# Side-chain swaps in a minibinder against an Azospirillum HU protein

The target is an HU family DNA-binding protein from Azospirillum.

Target sequence: MSTRSKKDIVDAIAEKNGVTKKAAGESLDMVLGAIGAELKDGHDVQLHGFGNFTVKHTEQRPGRNPRTGETITVRAKTKVSFKQAKALLED

Starting binder: SSSSSSSENKKKLLKELEKILKKNAKEMTKKQREKFKKNLEEIKNSSNSSILDILILIAAFAPLLKKNGGSKEDYEILKKIIVKLIRSSKS

The predicted pose of the binder on its target:
């Protein structure tokens, strides 16, 4: 199993750029914070060569449980989805 | 065209970054200067480089300016470049 944590990403940034792990962590937070702020404001974020973050908002509406047929309330929801750029995995 | 506009913004911001790196080179160790130079050239020369690569490079450099007594004006410029890259990539 190969799941990388935030710490693993910070370590990689520190190594690649010759900075301390503390500085790399601040750098990662700065970039993620800026991206997150745009998404929180409802803006899509398109990062050329990496991928696109799309903000999707669905309104509260009546719905149906497909297994029981019961009428249910589907709550309003905001979701962010990510779609990779083709170039992300080429190299 | 839209793809041409995105490419021009990337080139302009890389020139600003390069100018700031040169101006603040004495505040960096030799190893840090070499690594940032190498990483910047890889981004400039690679057709597959992503905006995220640029964002991380800028963000890794910014804390060095703040910590090592670099130019406060250049630190603020780097922060503005990060936001500008994120915003321009979606248009």

All structures and binding effects described here are computed, and however plausible they seem, none has been measured.

1. The first mutant is S50P, at a binder loop serine that rests against target G49. It scores about level with the parent sequence, meaning the best design so far, which stays unchanged. Proline keeps the G49 contact, although the backbones of binder A59 and A60 lose their hydrogen bonds to target S27. The serine hydroxyl appears dispensable.

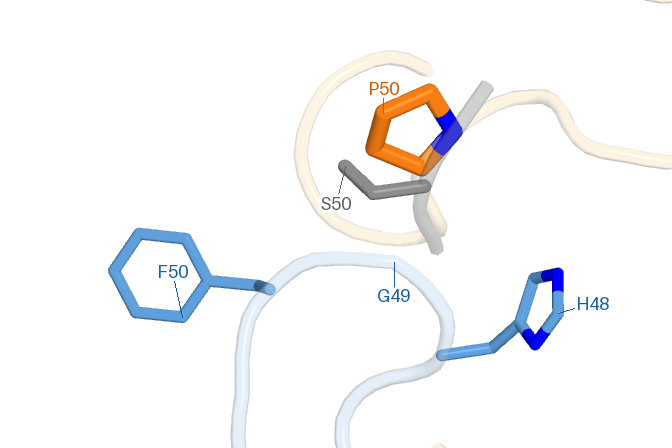
S50P beside target H48, G49 and F50, with the old side chain in gray, the new one in orange and target residues in blue. Here and below, any dashes link polar atoms that lie close in one sampled model; only those that persist from model to model count as bonds in the text.

2. S50L+S89M alters the same serine and another whose hydrogen bond reaches the backbone of target Q46. Predicted binding is weaker. L50 still touches G49, while M89 trades the hydrogen bond for packing against target Q46 and H48. The bonds to target S27 also go, but S50P tolerated that loss. Burying a backbone group without its polar partner may be the cost, though neither swap is isolated.

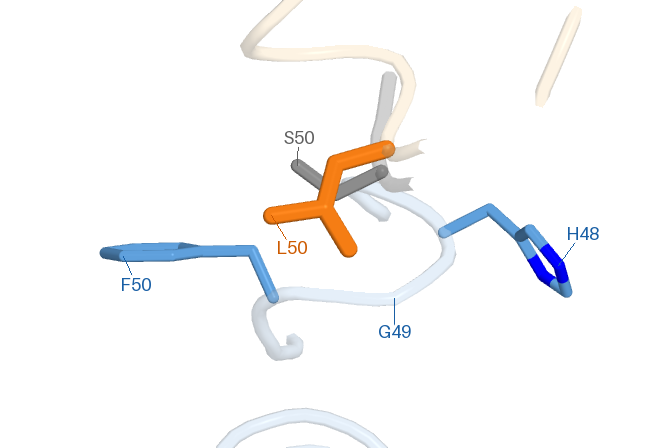
S50L with target H48, G49 and F50.

3. S2L replaces a serine near the binder's N terminus that has no consistent contact with the target. The mutant is about as likely to bind, by the model, and is not kept. Leucine finds no partner either, which probably explains the indifference. Elsewhere, binder K67 comes near the similarly charged target K22 without evident penalty.

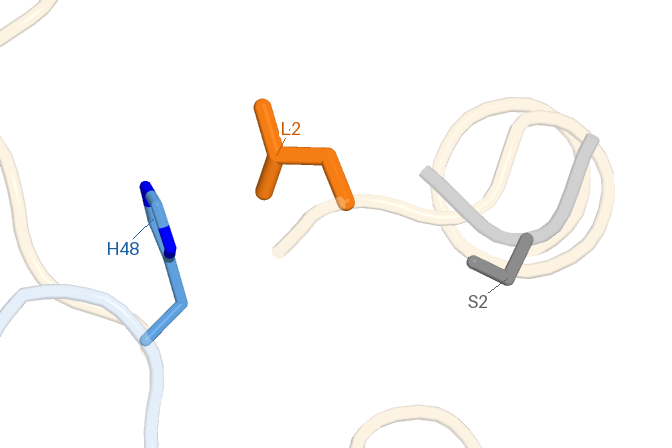
S2L and target H48, with the old binder superposed on the new pose.

4. S50T+L55V changes the loop residue beside target G49 and a leucine in the binder's third helix that lies against target V31. This mutant scores far below the parent sequence, and the model cannot place it reliably. Valine is shorter than leucine and less suited to a helix, so it may fit poorly against V31, but the threonine could share the blame.

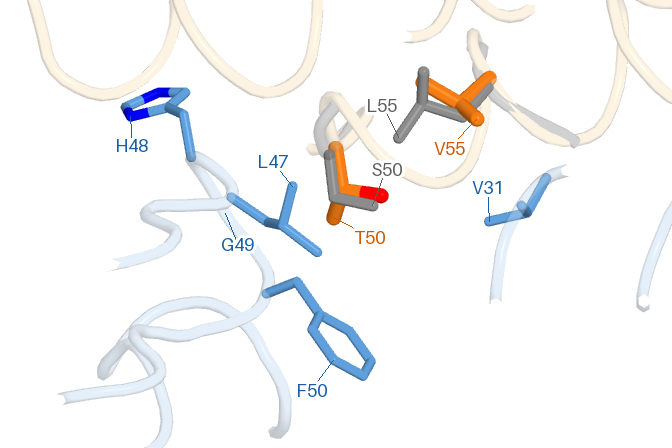
S50T+L55V among target V31, L47, H48, G49 and F50.

5. In I51W, the outgoing isoleucine sits at the start of the third helix, packing against target H48 and forming a backbone-to-backbone hydrogen bond with it. Predicted binding is much weaker, and no dependable pose emerges. Such a bond requires the chains to approach closely, which a bulky indole ring may prevent.

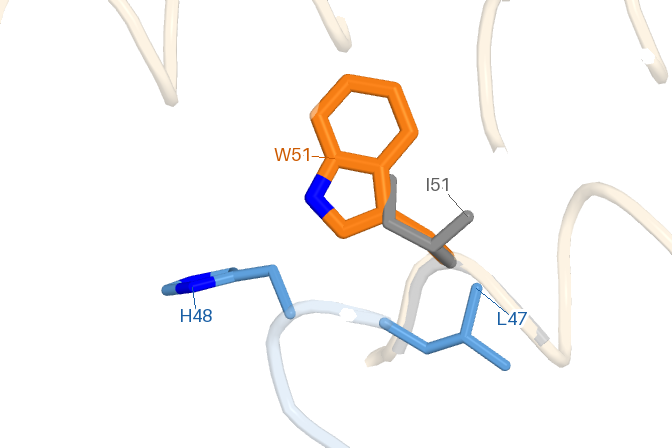
I51W next to target L47 and H48.

6. A60L+S89Q replaces a third-helix alanine, which touches target N17 and bonds through its backbone to target S27, and the serine bonded to the backbone of target Q46. The mutant scores above the parent sequence and takes its place. L60 keeps the alanine's contacts and adds packing against target V19 and S27, while Q89 leans on Q46 without the hydrogen bond. Binder I56 now reaches target L28, and binder A59 and K79 reach target M30, although binder K35 and N39 give up contacts around target E15 to N17. Leucine plausibly fills space that alanine left empty, but the gain belongs to the pair.

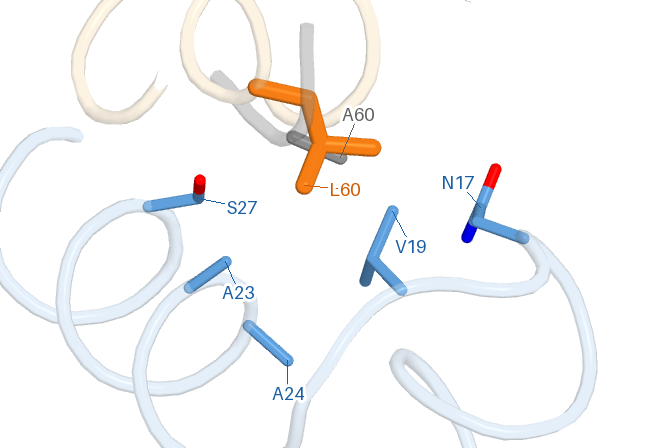
A60L amid target N17, V19, A23, A24 and S27.

7. L60W+K90N alters that leucine, which lies against target N17, V19 and S27, and a binder loop lysine that grazes target H43, D44 and Q46. By the model, the mutant is far less likely to bind, and its placement is uncertain. Tryptophan may overfill a space that accommodates alanine or leucine, though a contribution from K90N cannot be excluded.

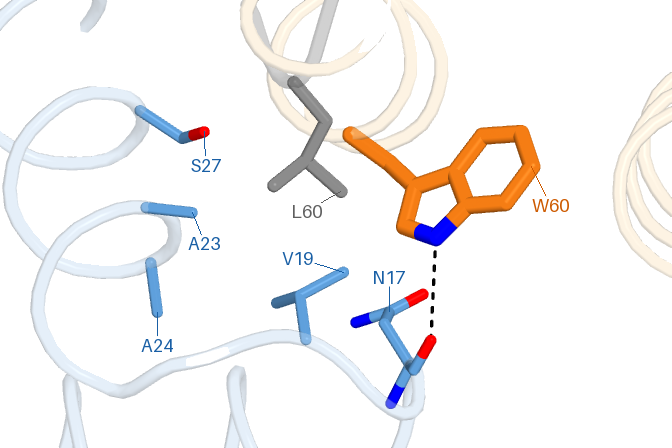
L60W with target N17, V19, A23, A24 and S27.

8. Q32N shortens a glutamine in the binder's second helix. It bonded to the backbone of target G18 in the starting design, but has no stable partner in the parent sequence. Predicted binding is stronger, and the swap is carried forward. N32 also stays clear of the target. Farther off, binder Y75 gains a hydrogen bond to target E26, while binder L60 loses its backbone bond to target S27 and binder A62 leaves target M30. Any benefit seems indirect, and the contacts at position 32 do not explain it.

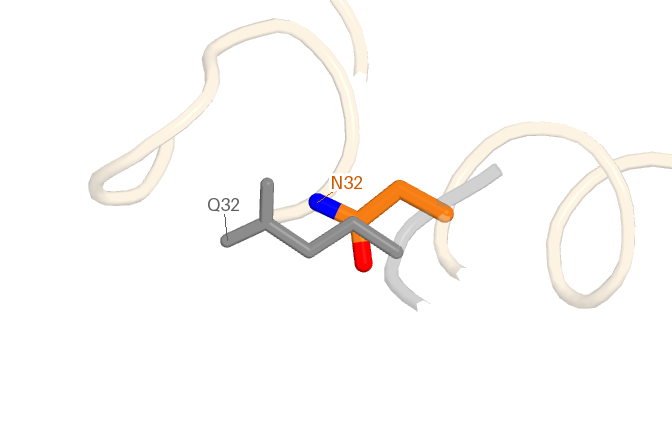
Q32N, with no target residue near enough to be drawn.

9. I51L+L57E changes the isoleucine that now packs against target L47 and H48, and a third-helix leucine that only brushes target N17. The result scores below the parent sequence. L51 preserves the packing and the backbone bond to H48, and E57 forms a salt bridge with target K16. Binder A62 regains target M30, binder I86 shifts from target I35 to V45, and the bond from binder Y75 to target E26 disappears. An exposed salt bridge often yields little because water competes for both charges, and here it may not offset an altered fit.

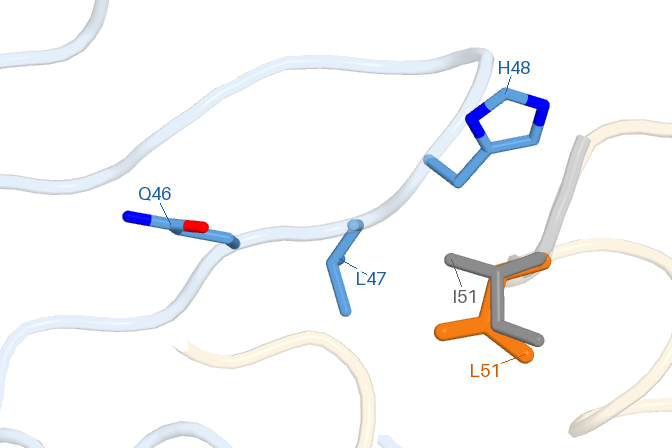
I51L beside target Q46, L47 and H48.

10. K35Y+K90T replaces two binder lysines at the margins, K35 skimming target N17, G18 and V19, and K90 skimming target Q46. The model makes this mutant less likely to bind. Y35 settles against N17 and V19, and T90 against target V45 and Q46, while binder Y75 loses its bond to target E26. Extra packing at the rim need not help, and which swap is responsible remains open.

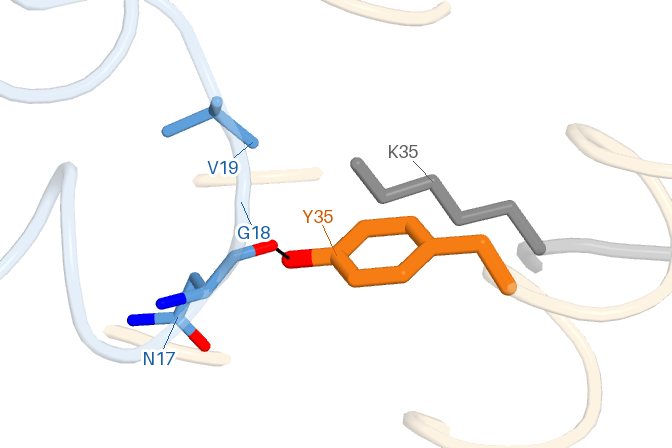
K35Y near target N17, G18 and V19.

11. I56V removes one carbon from a third-helix isoleucine nestled against target I13, L28 and V31. Predicted binding is far weaker. Valine only just reaches I13, S27 and V31 on the target, and the bond from binder Y75 to target E26 is lost. The smaller side chain probably leaves a gap in this hydrophobic patch.

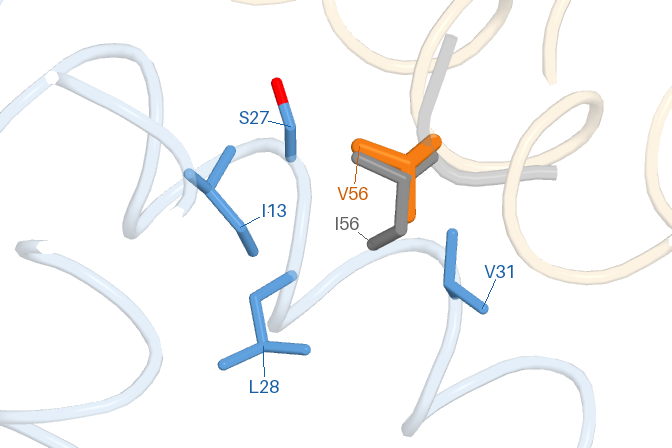
I56V with target I13, S27, L28 and V31.

12. K79G strips the side chain from a lysine in the binder's fourth helix that lies along target M30. The mutant scores below the parent sequence. Glycine retains only a faint contact with M30. The aliphatic stem of lysine probably helps cover the methionine, and glycine may also loosen the helix.

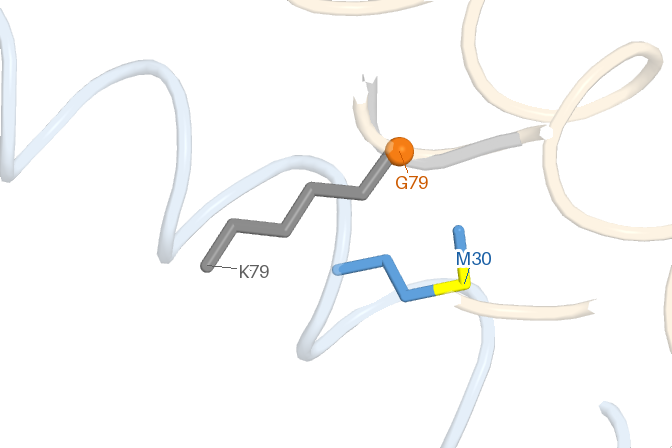
K79G opposite target M30.

13. L55H puts histidine in place of the binder leucine that meets target V31. The mutant is much less likely to bind, by the model, which finds no convincing arrangement for the complex. A polar ring is probably a poor partner for valine, whose side chain cannot satisfy its nitrogens with hydrogen bonds.

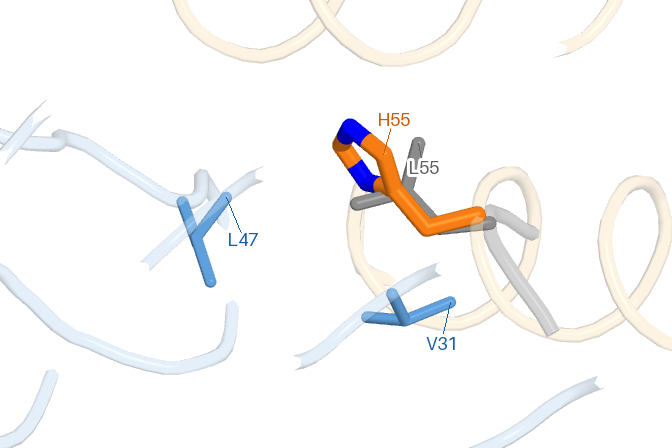
L55H beside target V31 and L47.

14. I56F enlarges the binder residue that contacts target I13, L28 and V31. It scores far below the parent sequence. Phenylalanine touches the same residues, although binder Y75 no longer bonds to target E26. The contacts alone do not account for so large a drop. Since valine also fares badly, the site seems to select for isoleucine's size and shape as well as hydrophobicity.

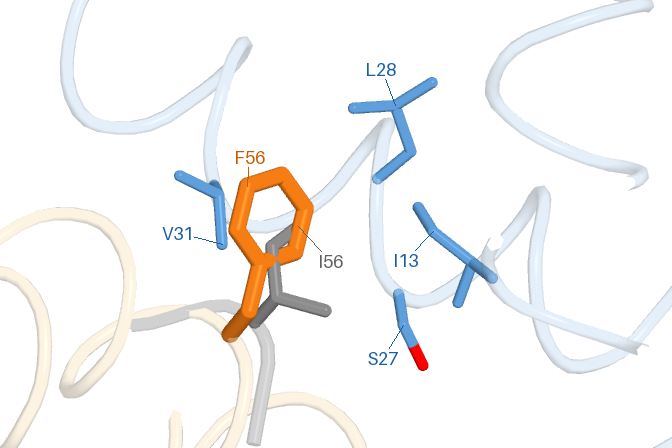
I56F among target I13, S27, L28 and V31.

15. L52Q changes a third-helix leucine that packs against the ring of target F50. Predicted binding becomes much weaker, with no trustworthy pose. Glutamine is of similar size, so polarity is the likelier problem: its amide would shed water to enter a nonpolar site with little compensation.

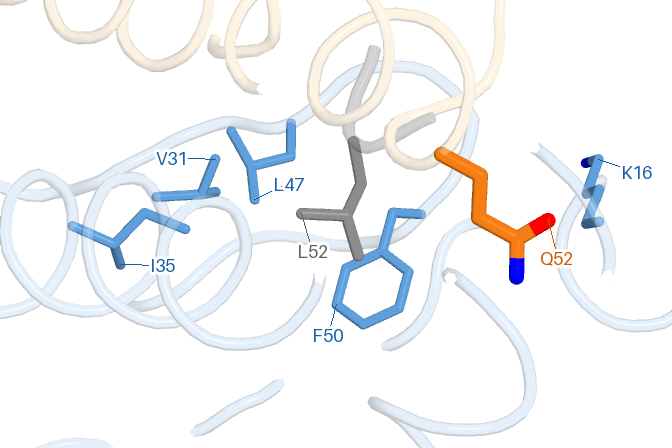
L52Q superposed on the earlier design's pose, with target K16, V31, I35, L47 and F50.

16. I51E+L57I replaces the isoleucine against target L47 and H48 and the leucine at the edge of target N17. By the model, binding is far less likely. E51 keeps the old contacts and adds a hydrogen bond to the H48 backbone, whereas I57 has no lasting partner. Binder S50, L52 and L60 gain contacts with target F50, L47 and S27, respectively, and the bond from binder Y75 to target E26 goes. Partly burying a carboxylate beside L47 may outweigh these additions, although L57I could contribute.

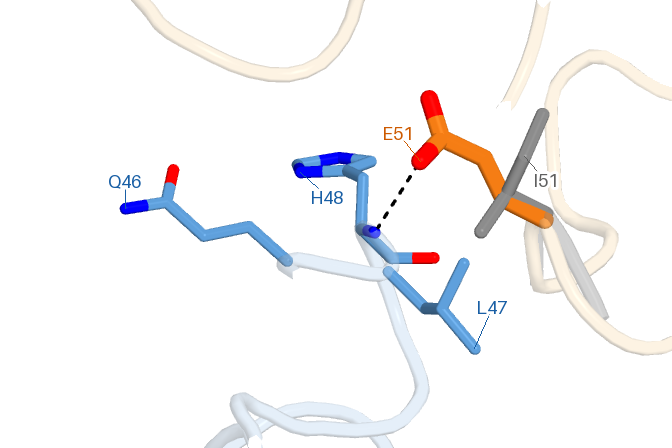
I51E with target Q46, L47 and H48.

17. L55F+R87F exchanges the leucine on target V31 and a fourth-helix arginine that packs against target E38 and forms a salt bridge with it. The mutant scores far below the parent sequence and cannot be positioned with confidence. F87 has no charge to pair with E38, and F55 may crowd V31. Either could suffice, though the result fits a preference for leucine at position 55, where mutants carrying valine or histidine also fall steeply.

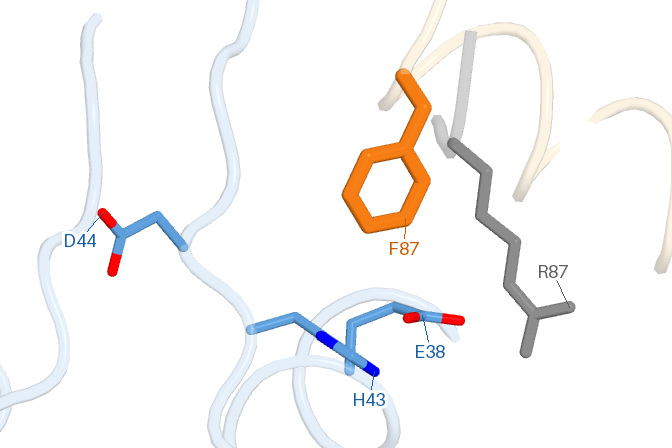
R87F near target E38, H43 and D44.

18. I56H introduces histidine where the binder's isoleucine meets target I13, L28 and V31. Predicted binding is far weaker, and the pose is left unresolved. Histidine differs in both shape and polarity, which probably compounds the mismatch inferred for valine and phenylalanine.

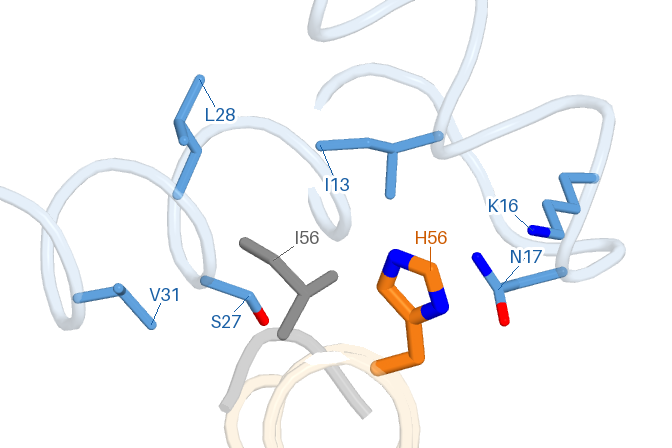
I56H surrounded by target I13, K16, N17, S27, L28 and V31.

19. K90E reverses the charge of the binder loop residue that lightly touches target Q46. The mutant scores below the parent sequence. Glutamate is just as peripheral, while binder L60 recovers its backbone bond to target S27 and binder Y75 loses its bond to target E26. Local contacts offer little explanation, though repulsion from the nearby target D44 is conceivable.

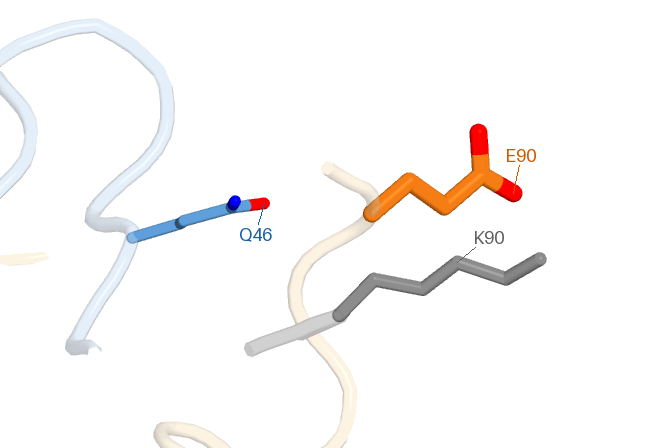
K90E beside target Q46.

The best design is mutant 8, which carries Q32N+A60L+S89Q. It scores far above the starting binder, and its interface is predicted with confidence.

Final binder: SSSSSSSENKKKLLKELEKILKKNAKEMTKKNREKFKKNLEEIKNSSNSSILDILILIALFAPLLKKNGGSKEDYEILKKIIVKLIRSQKS

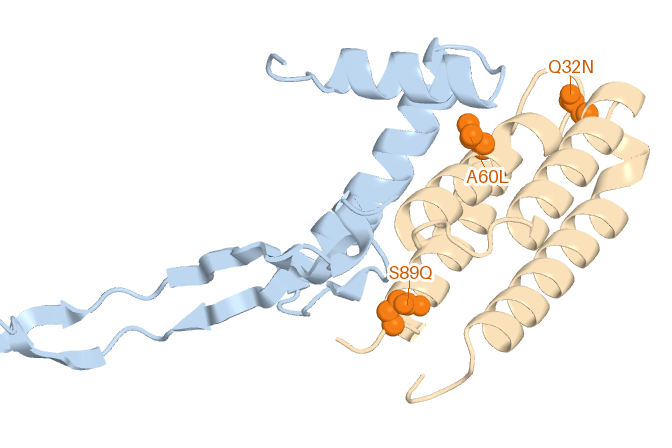
The final complex, with the target in pale blue, the binder in pale orange and side chains that differ from the start as orange spheres.

The predictions favor closely fitted aliphatic side chains on the binder's third helix. Isoleucine suits position 56, against target I13, L28 and V31, and position 51, where it packs on target L47 and H48 while the backbones share a hydrogen bond. Leucine suits position 52 against target F50 and position 55 against target V31. It also appears to suit position 60 against target N17, V19 and S27, although it was introduced together with Q89.

The fourth helix supplies the other main contacts. Binder Y75, K79 and I82 cover target M30, with Y75 also bonding to target E26, while I86 meets target A34 and I35, and R87 pairs with target E38. Of these, only K79 is tested alone, and the model prefers it to glycine. At the margins, the model accepts proline at binder position 50, and prefers asparagine to glutamine at 32 and lysine to glutamate at 90. The predictions argue against polar, charged or aromatic replacements in the aliphatic core, against shortening its side chains, and against assuming that an added contact or salt bridge makes a better design.